# Substitutions in a minibinder against a bacteriocin immunity protein

The site on this bacteriocin immunity protein from Bacilli posed a problem of mixed chemistry. Its largely helical surface placed serines and asparagines among tyrosines, aliphatic side chains and basic residues. A binder had to cover nonpolar surface while compensating the polar groups that it cut off from water.

Target sequence: MNKLKWFSSGVSRSNSATEIITDLLANLNGDVKTEPLQKVLIDYKDELEKQESSIPYILSRMNIAISNIMSKNGITLSPQQSDLMKQLTSLSYIRYGY

Starting binder sequence: SEEDEEEVFILISAIIVAAALGDKKMEEELKENIEEFPNEIIVKMIEFAKEKAEKTGELSEKNLKVLDKYYEEYKRRLNQ

The predicted pose of the binder on its target:
Amino acid sequence: MNKLKWFSSGVSRSNSATEIITDLLANLNGDVKTEPLQKVLIDYKDELEKQESSIPYILSRMNIAISNIMSKNGITLSPQQSDLMKQLTSLSYIRYGY
Amino acid sequence: SEEDEEEVFILISAIIVAAALGDKKMEEELKENIEEFPNEIIVKMIEFAKEKAEKTGELSEKNLKVLDKYYEEYKRRLNQ
């Protein structure tokens, strides 16, 4: 059974986000140019795991931080990295009841 | 409503990522989603997004221009 779980809580969304972040970090590992982005991803992964705020709010703040650090540092992602980033971003706006 | 404001803020944050990725298709799809909400809420939440980004100290000029583009568009619609 692989149908999408009902989003009655943020735990499933948080778990999906931390999995995608982990894949992104593995792909970025060792790339000095993207180190500022890696730090942002690590910090927000830690916040998601703590679940001290509403998960959608954490994810939306992460989106702003990611876009800012990418623009500030001239970071361009590979197609694989961009795909992972799109998956991560989409978690921020998944509607209730899907 | 407060729930509408949260959804609009989330969509604005995603639009900024789409712009950073250079993904025009994603950006247009997100724009279609945000336009289901009243223009008053859209404008309010763009202002809120700019304020939140400034508090983090990581607001780039490029991201500001993206937010200003959408601010100008929806503010204009409010005045129509």
């Amino acid at each position: 059974m692989n149908k999408l779980k009902w989003f009655s809580s943020g735990v499933s969304r948080s778990n999906s986000a931390t999995e995608i972040i982990t894949d992104l970090l593995a792909n970025l590992n060792g790339d000095v140019k993207t180190e500022p982005l890696q730090k942002v991803l690590i910090d927000y992964k830690d916040e998601l795991e703590k679940q001290e705020s509403s998960i959608p709010y954490i994810l939306s703040r992460m989106n702003i931080a990611i876009s800012n650090i990418m623009s500030k540092n001239g970071i361009t992602l590979s197609p694989q990295q961009s795909d992972l980033m799109k998956q991560l971003t989409s978690l921020s706006y998944i509607r209730y009841g899907y | 409503s407060e729930e509408d404001e949260e959804e609009v803020f989330i969509l604005i944050s995603a639009i900024i990522v789409a712009a950073a990725l250079g993904d025009k298709k994603m950006e247009e799809e997100l724009k279609e989603n945000i336009e289901e909400f009243p223009n008053e809420i859209i404008v309010k939440m763009i202002e809120f997004a700019k304020e939140k980004a400034e508090k983090t100290g990581e607001l780039s000029e490029k991201n500001l221009k993206v937010l200003d583009k959408y601010y100008e568009e929806y503010k204009r619609r409010l005045n129509q």

All structures and changes in binding described here came from computation, not from measurement.

The starting binder had 80 residues and four helices. Helix 1 ran across target S60, N63, I64, S67, T89 and Y93, helix 2 met target K86, T89 and Y93, and the loop before helix 4 reached target N68 and S71. A script chose the substitutions, and each design was compared with its parent, the best design up to that point. Substitutions always refer to the binder.

## 1. E36->I

With E36->I, predicted binding was essentially unchanged. Neither glutamate nor isoleucine at this helix 2 position kept a lasting contact with the target, which probably explained why exchanging a charge for a hydrocarbon mattered so little. The starting design remained the parent.

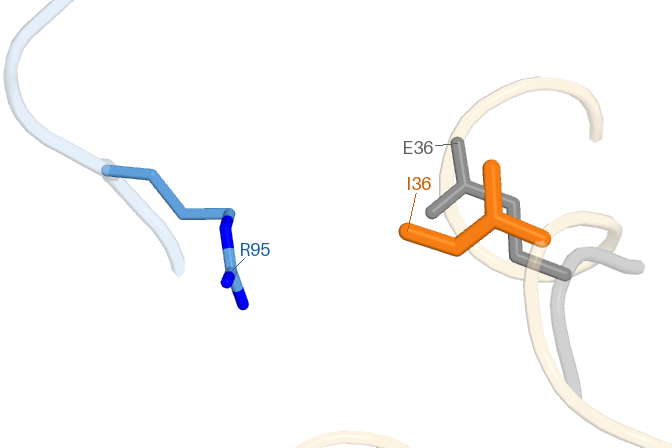
E36->I is shown with target R95, with the old side chain in gray, the new one in orange and the target residue in blue. Each close-up shows one of several predicted models, with close polar atoms joined by dashes; the text follows the consensus of the predictions, so the two can differ.

## 2. I10->F and S13->M

The design carrying I10->F and S13->M was predicted to bind worse. In the parent's helix 1, I10 rested against target S92 and Y93, while S13 lay against target S60, N63 and I64 and hydrogen-bonded to N63. The variant could not be placed reliably on the target. Larger side chains may have crowded this face, but their separate effects were unresolved, and neither was kept.

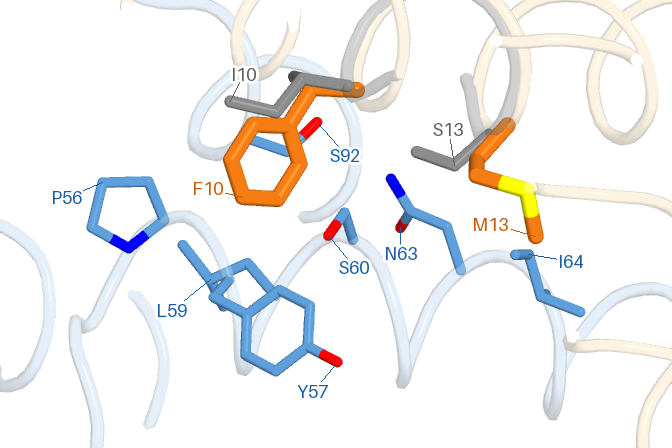
I10->F and S13->M are overlaid on the parent's pose, with target P56, Y57, L59, S60, N63, I64 and S92.

## 3. A20->V and K52->E

Predicted affinity rose with A20->V and K52->E. On helix 1, alanine had touched target S67, and the larger valine also reached target M70. On helix 3, glutamate hydrogen-bonded to target Y57 as lysine had, and additionally lay against it.

Elsewhere, binder E36 gained a salt bridge to target R95, and binder F48 met target Y57. Binder S13, L21 and L59 lost their respective contacts with target I64, S82 and N68. Better nonpolar coverage plausibly outweighed these losses, although neither substitution could be credited alone. This design became the parent.

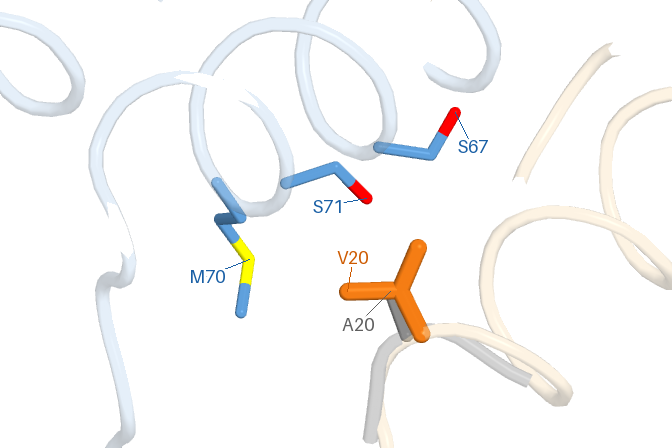
A20->V is shown with target S67, M70 and S71.

## 4. E3->D and L30->V

Combining E3->D with L30->V gave weaker predicted binding. Binder position 3 made no persistent contact in either form. On helix 2, valine still touched target Y93 as leucine had, but binder I16 lost target S67, and binder L21 and D23 no longer packed against target K86. The shorter, beta-branched valine may have shifted how the helices sat. The parent was retained.

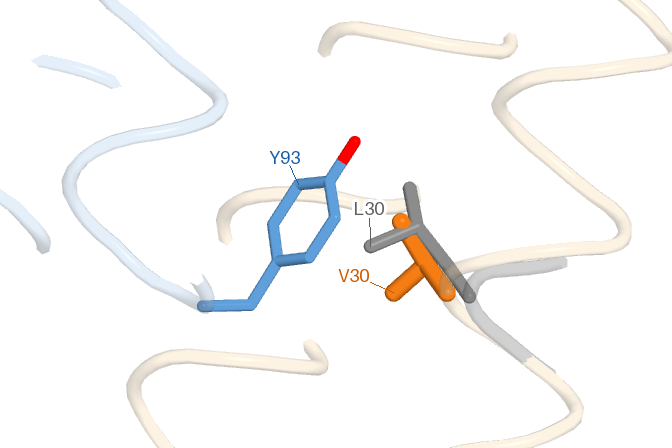
L30->V is shown with target Y93.

## 5. A14->E and E58->D

The design with A14->E and E58->D ranked far lower and was dropped. Binder A14 had sat against target Y93, and the loop residue E58 had formed a backbone hydrogen bond with target N68. No dependable binding mode emerged for the variant. Forcing a carboxylate into a space fitted to a methyl group was a likely cause, though the loop substitution could have contributed.

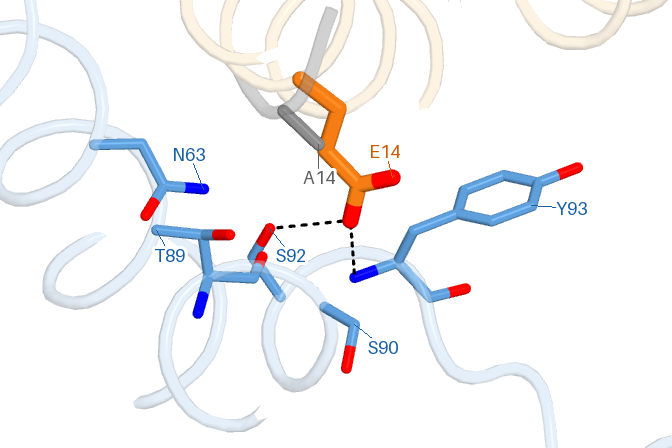
A14->E is shown with target N63, T89, S90, S92 and Y93.

## 6. S13->M

On its own, S13->M made predicted affinity fall sharply. The serine had fitted against target S60 and N63 and hydrogen-bonded to the latter, whereas the methionine variant had no trustworthy placement. Methionine lacks the hydroxyl and needs much more room, so it probably disrupted the close approach of helix 1. The same effect may have operated in design 2. Serine stayed.

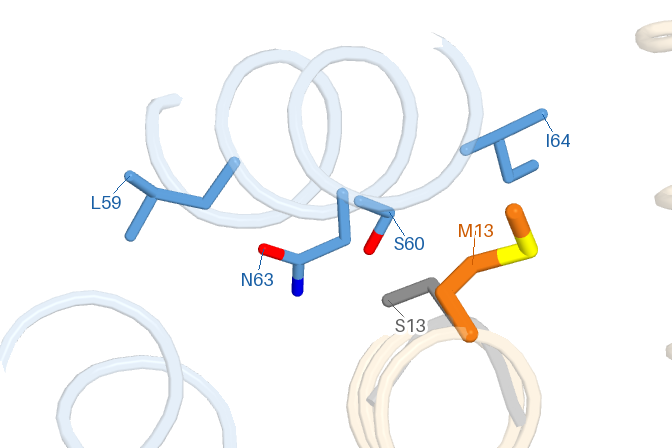
S13->M is overlaid on the parent's pose, with target L59, S60, N63 and I64.

## 7. E6->D and A14->Q

With E6->D and A14->Q, the design was expected to be a much weaker binder. Binder E6 had only grazed target S54 and P56, and aspartate held no stable contact. Glutamine at position 14 preserved the contact with target Y93 and added hydrogen bonds to target S92 and the backbone of T89.

However, binder L30 came off target Y93, binder E36 lost its salt bridge to target R95, and binder E52 lost its hydrogen bond to target Y57. Accommodating glutamine seemed to cost more than its new bonds returned. Neither substitution was carried forward.

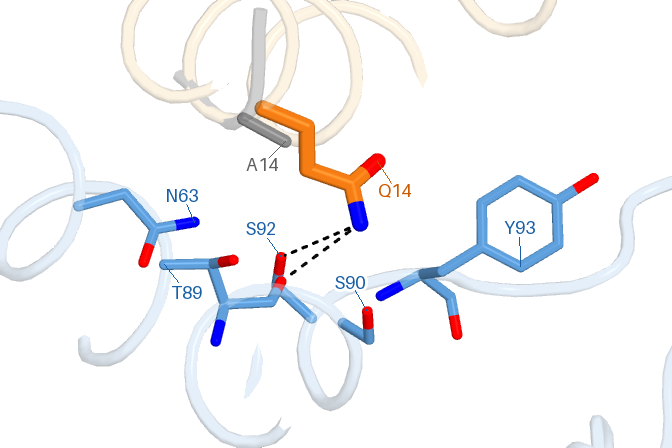
A14->Q is shown with target N63, T89, S90, S92 and Y93.

## 8. L30->M

Predicted binding was much weaker after L30->M. Both side chains lay against target Y93, but packing was lost between binder I16 and target S67 and between binder E52 and target Y57. These modest changes did not fully explain so large a drop. Leucine's particular shape may have braced the interface in a way that flexible methionine could not, and leucine was kept.

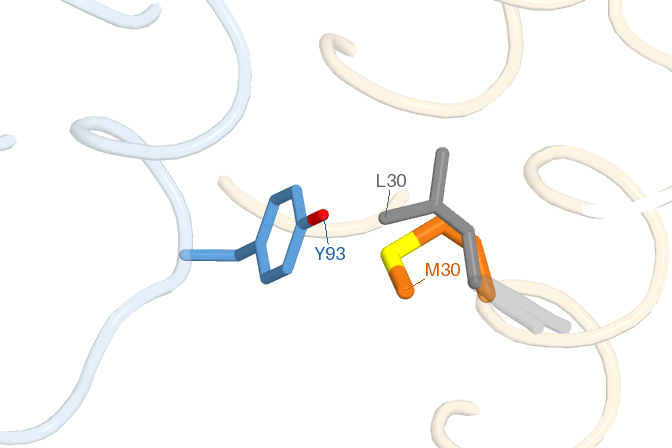
L30->M is shown with target Y93.

## 9. L11->M and L30->S

The pair L11->M and L30->S ranked far below the parent. Both leucines had rested on target Y93. Methionine at position 11 contacted target R95 instead, while serine at position 30 still touched the tyrosine and hydrogen-bonded to it. That bond apparently could not replace the nonpolar cover around the ring. The parent stood.

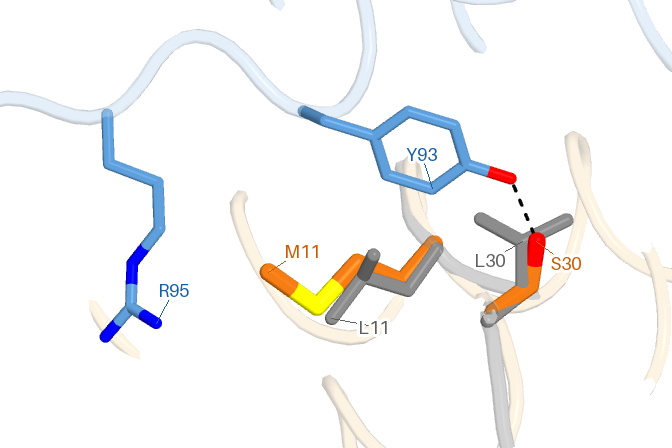
L11->M and L30->S are shown with target Y93 and R95.

## 10. A14->Y and E58->D

Predicted affinity fell steeply with A14->Y and E58->D, and both were discarded. Tyrosine extended position 14's contact from target Y93 to T89 and S90 as well, and aspartate preserved the backbone hydrogen bond with target N68. Binder S13 shifted its packing from target N63 to I64, while binder I16 and D23 lost packing against target S67 and K86, respectively.

Together with designs 5 and 7, this suggested that bulk at position 14 displaced helix 1 whether the side chain was charged, polar or aromatic, although each design included a second substitution.

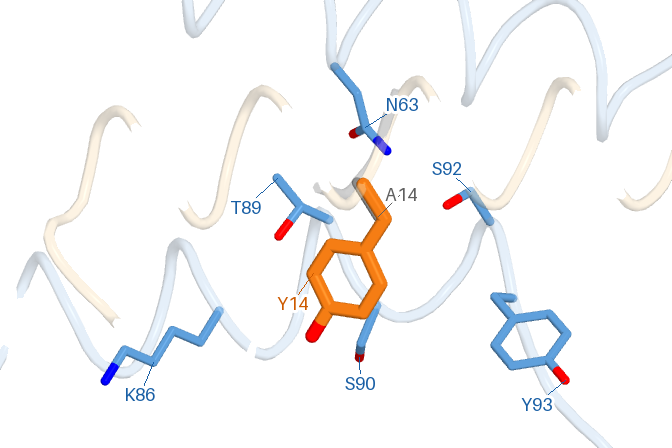
A14->Y is shown with target N63, K86, T89, S90, S92 and Y93.

## 11. N33->E and A53->M

The design bearing N33->E and A53->M was predicted to bind better. On helix 2, asparagine had just brushed target R95, and glutamate made no lasting contact. On helix 3, alanine had scarcely reached target I64, whereas methionine settled against it.

Binder S13 also regained target I64, binder T56 hydrogen-bonded to target N68, and binder E58 met target I69. Binder E36 and F48 lost their contacts with target R95 and Y57. Filling the space beside the isoleucine was the likelier source of the gain, though it was not tested alone. Both substitutions passed into the new parent.

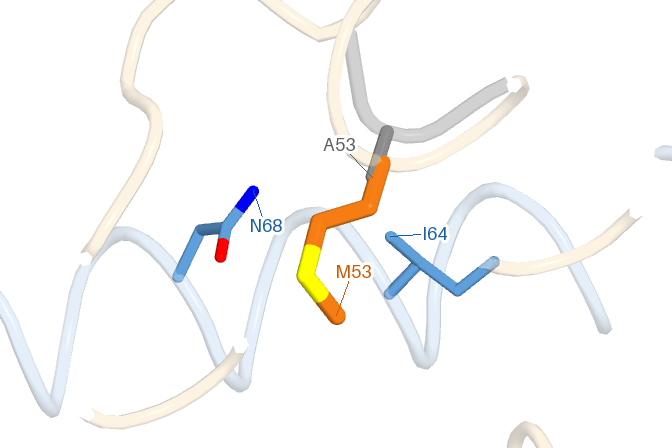
A53->M is shown with target I64 and N68.

## 12. L11->I and L21->P

Introducing L11->I and L21->P made predicted binding far weaker. Binder L11 had contacted target Y93, and binder L21 had lain against target M85 and K86. The variant's position on the target was uncertain. Proline lacks the backbone amide hydrogen used in helical bonding and may have distorted helix 1, while isoleucine's branching could also have fitted poorly. Neither was retained.

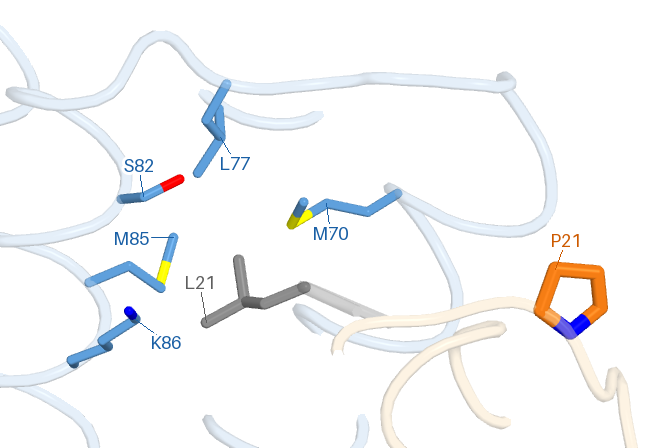
L21->P is overlaid on the parent's pose, with target M70, L77, S82, M85 and K86.

## 13. E6->Q and L59->V

With E6->Q and L59->V, the design ranked about level with the parent. Binder position 6 gave up a faint contact with target W6, and loop position 59 skimmed target N68 and K72 as either leucine or valine. Binder E58 lost its contact with target I69. Both substituted positions appeared peripheral, and the parent was unchanged.

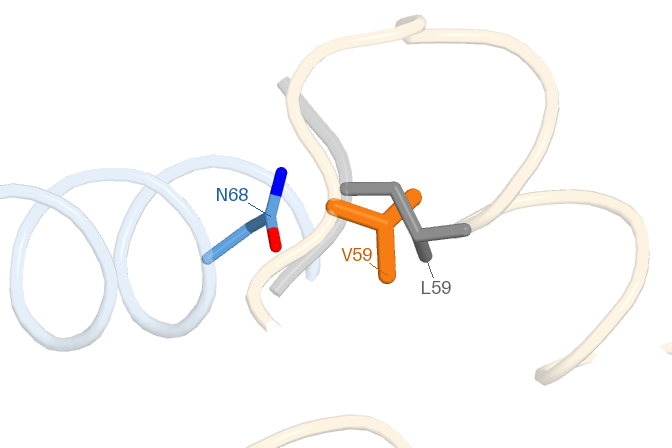
L59->V is shown with target N68.

## 14. D23->I

The single substitution D23->I was expected to give a far weaker binder. In the loop after helix 1, aspartate had lain against target K86 and formed a salt bridge with it. Isoleucine cannot pair with that charge, and no reliable complex was obtained. Loss of the salt bridge was a plausible cause, as was an altered loop shape. Aspartate was kept.

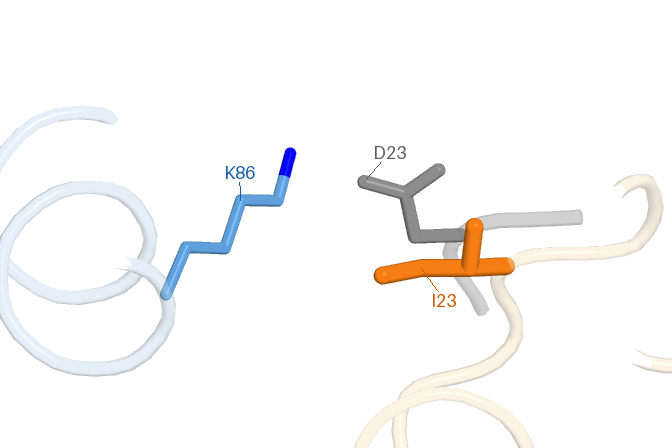
D23->I is shown with target K86.

## 15. E58->K

Predicted affinity fell with E58->K. Glutamate had rested on target I69, whereas lysine lay against target K72, bringing like charges together. The hydrogen bond to target S71 passed from binder S60 to binder N63, and binder S13 lost target I64. Repulsion may have repositioned the loop. The substitution was not adopted.

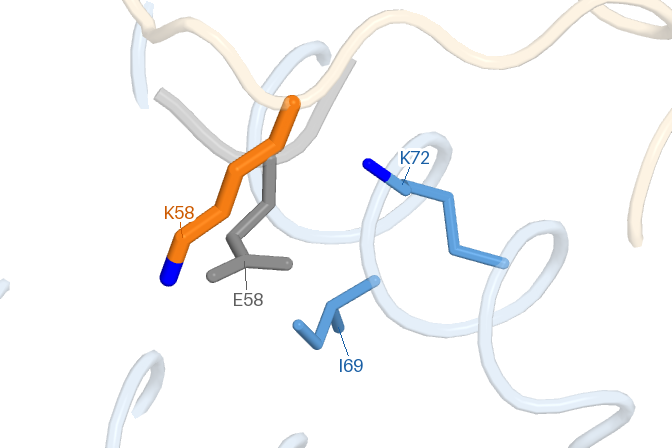
E58->K is shown with target I69 and K72.

## 16. I16->L

Predicted binding was stronger with I16->L. Isoleucine had packed against target S67, while leucine only brushed target I64 and S67. Further along helix 1, however, binder V20 gained target S71 and binder L21 gained target L77. Leucine generally suits helices better than isoleucine and may have let these neighbors settle more closely. The substitution was kept.

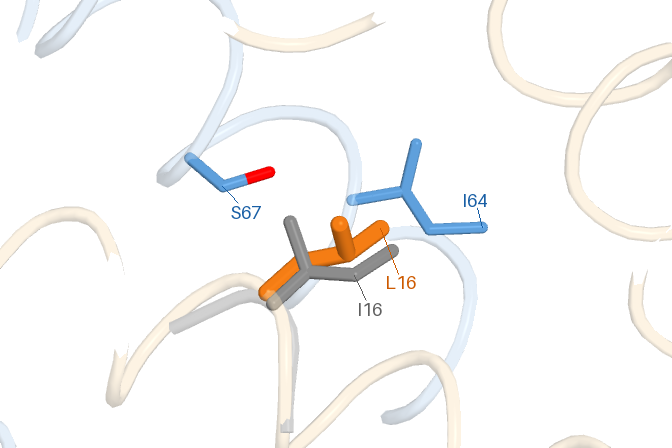
I16->L is shown with target I64 and S67.

## The final design and the target's preferences

Design 16 was the best overall and was predicted to bind far better than the start, with a confidently modelled interface. It carried I16->L, A20->V, N33->E, K52->E and A53->M.

Final binder sequence: SEEDEEEVFILISAILVAAVLGDKKMEEELKEEIEEFPNEIIVKMIEFAKEEMEKTGELSEKNLKVLDKYYEEYKRRLNQ

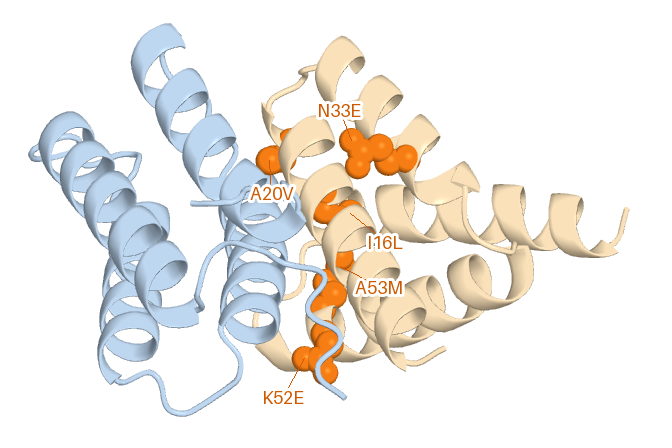
The whole final complex is shown with the target in pale blue, the binder in pale orange and the side chains that differ from the start as orange spheres.

The predictions favored a closely seated helix 1 with small residues at its center: binder S13 bonded to target N63, and binder A14 faced target Y93. Nonpolar side chains surrounded them, with binder I10, L11 and L30 on target Y93, binder F9 and M53 on target I64, and binder V17 and M26 on target T89. Binder V20 and L21 covered the patch around target M70, L77 and M85, and leucine was preferred to isoleucine at binder position 16.

Among polar residues, the higher-ranked designs paired binder D23 with target K86 and binder E52 with target Y57. Binder T56, S60 and N63 supplied hydrogen bonds along target S67, N68 and S71. Support for binder V20, E33, E52 and M53 came only from paired substitutions.

The predictions disfavored designs with bulk at binder positions 13 or 14, replacements for leucine at 30, proline in helix 1, isoleucine in place of the acid at 23, or lysine at 58. New hydrogen bonds did not rescue designs that lost the surrounding fit.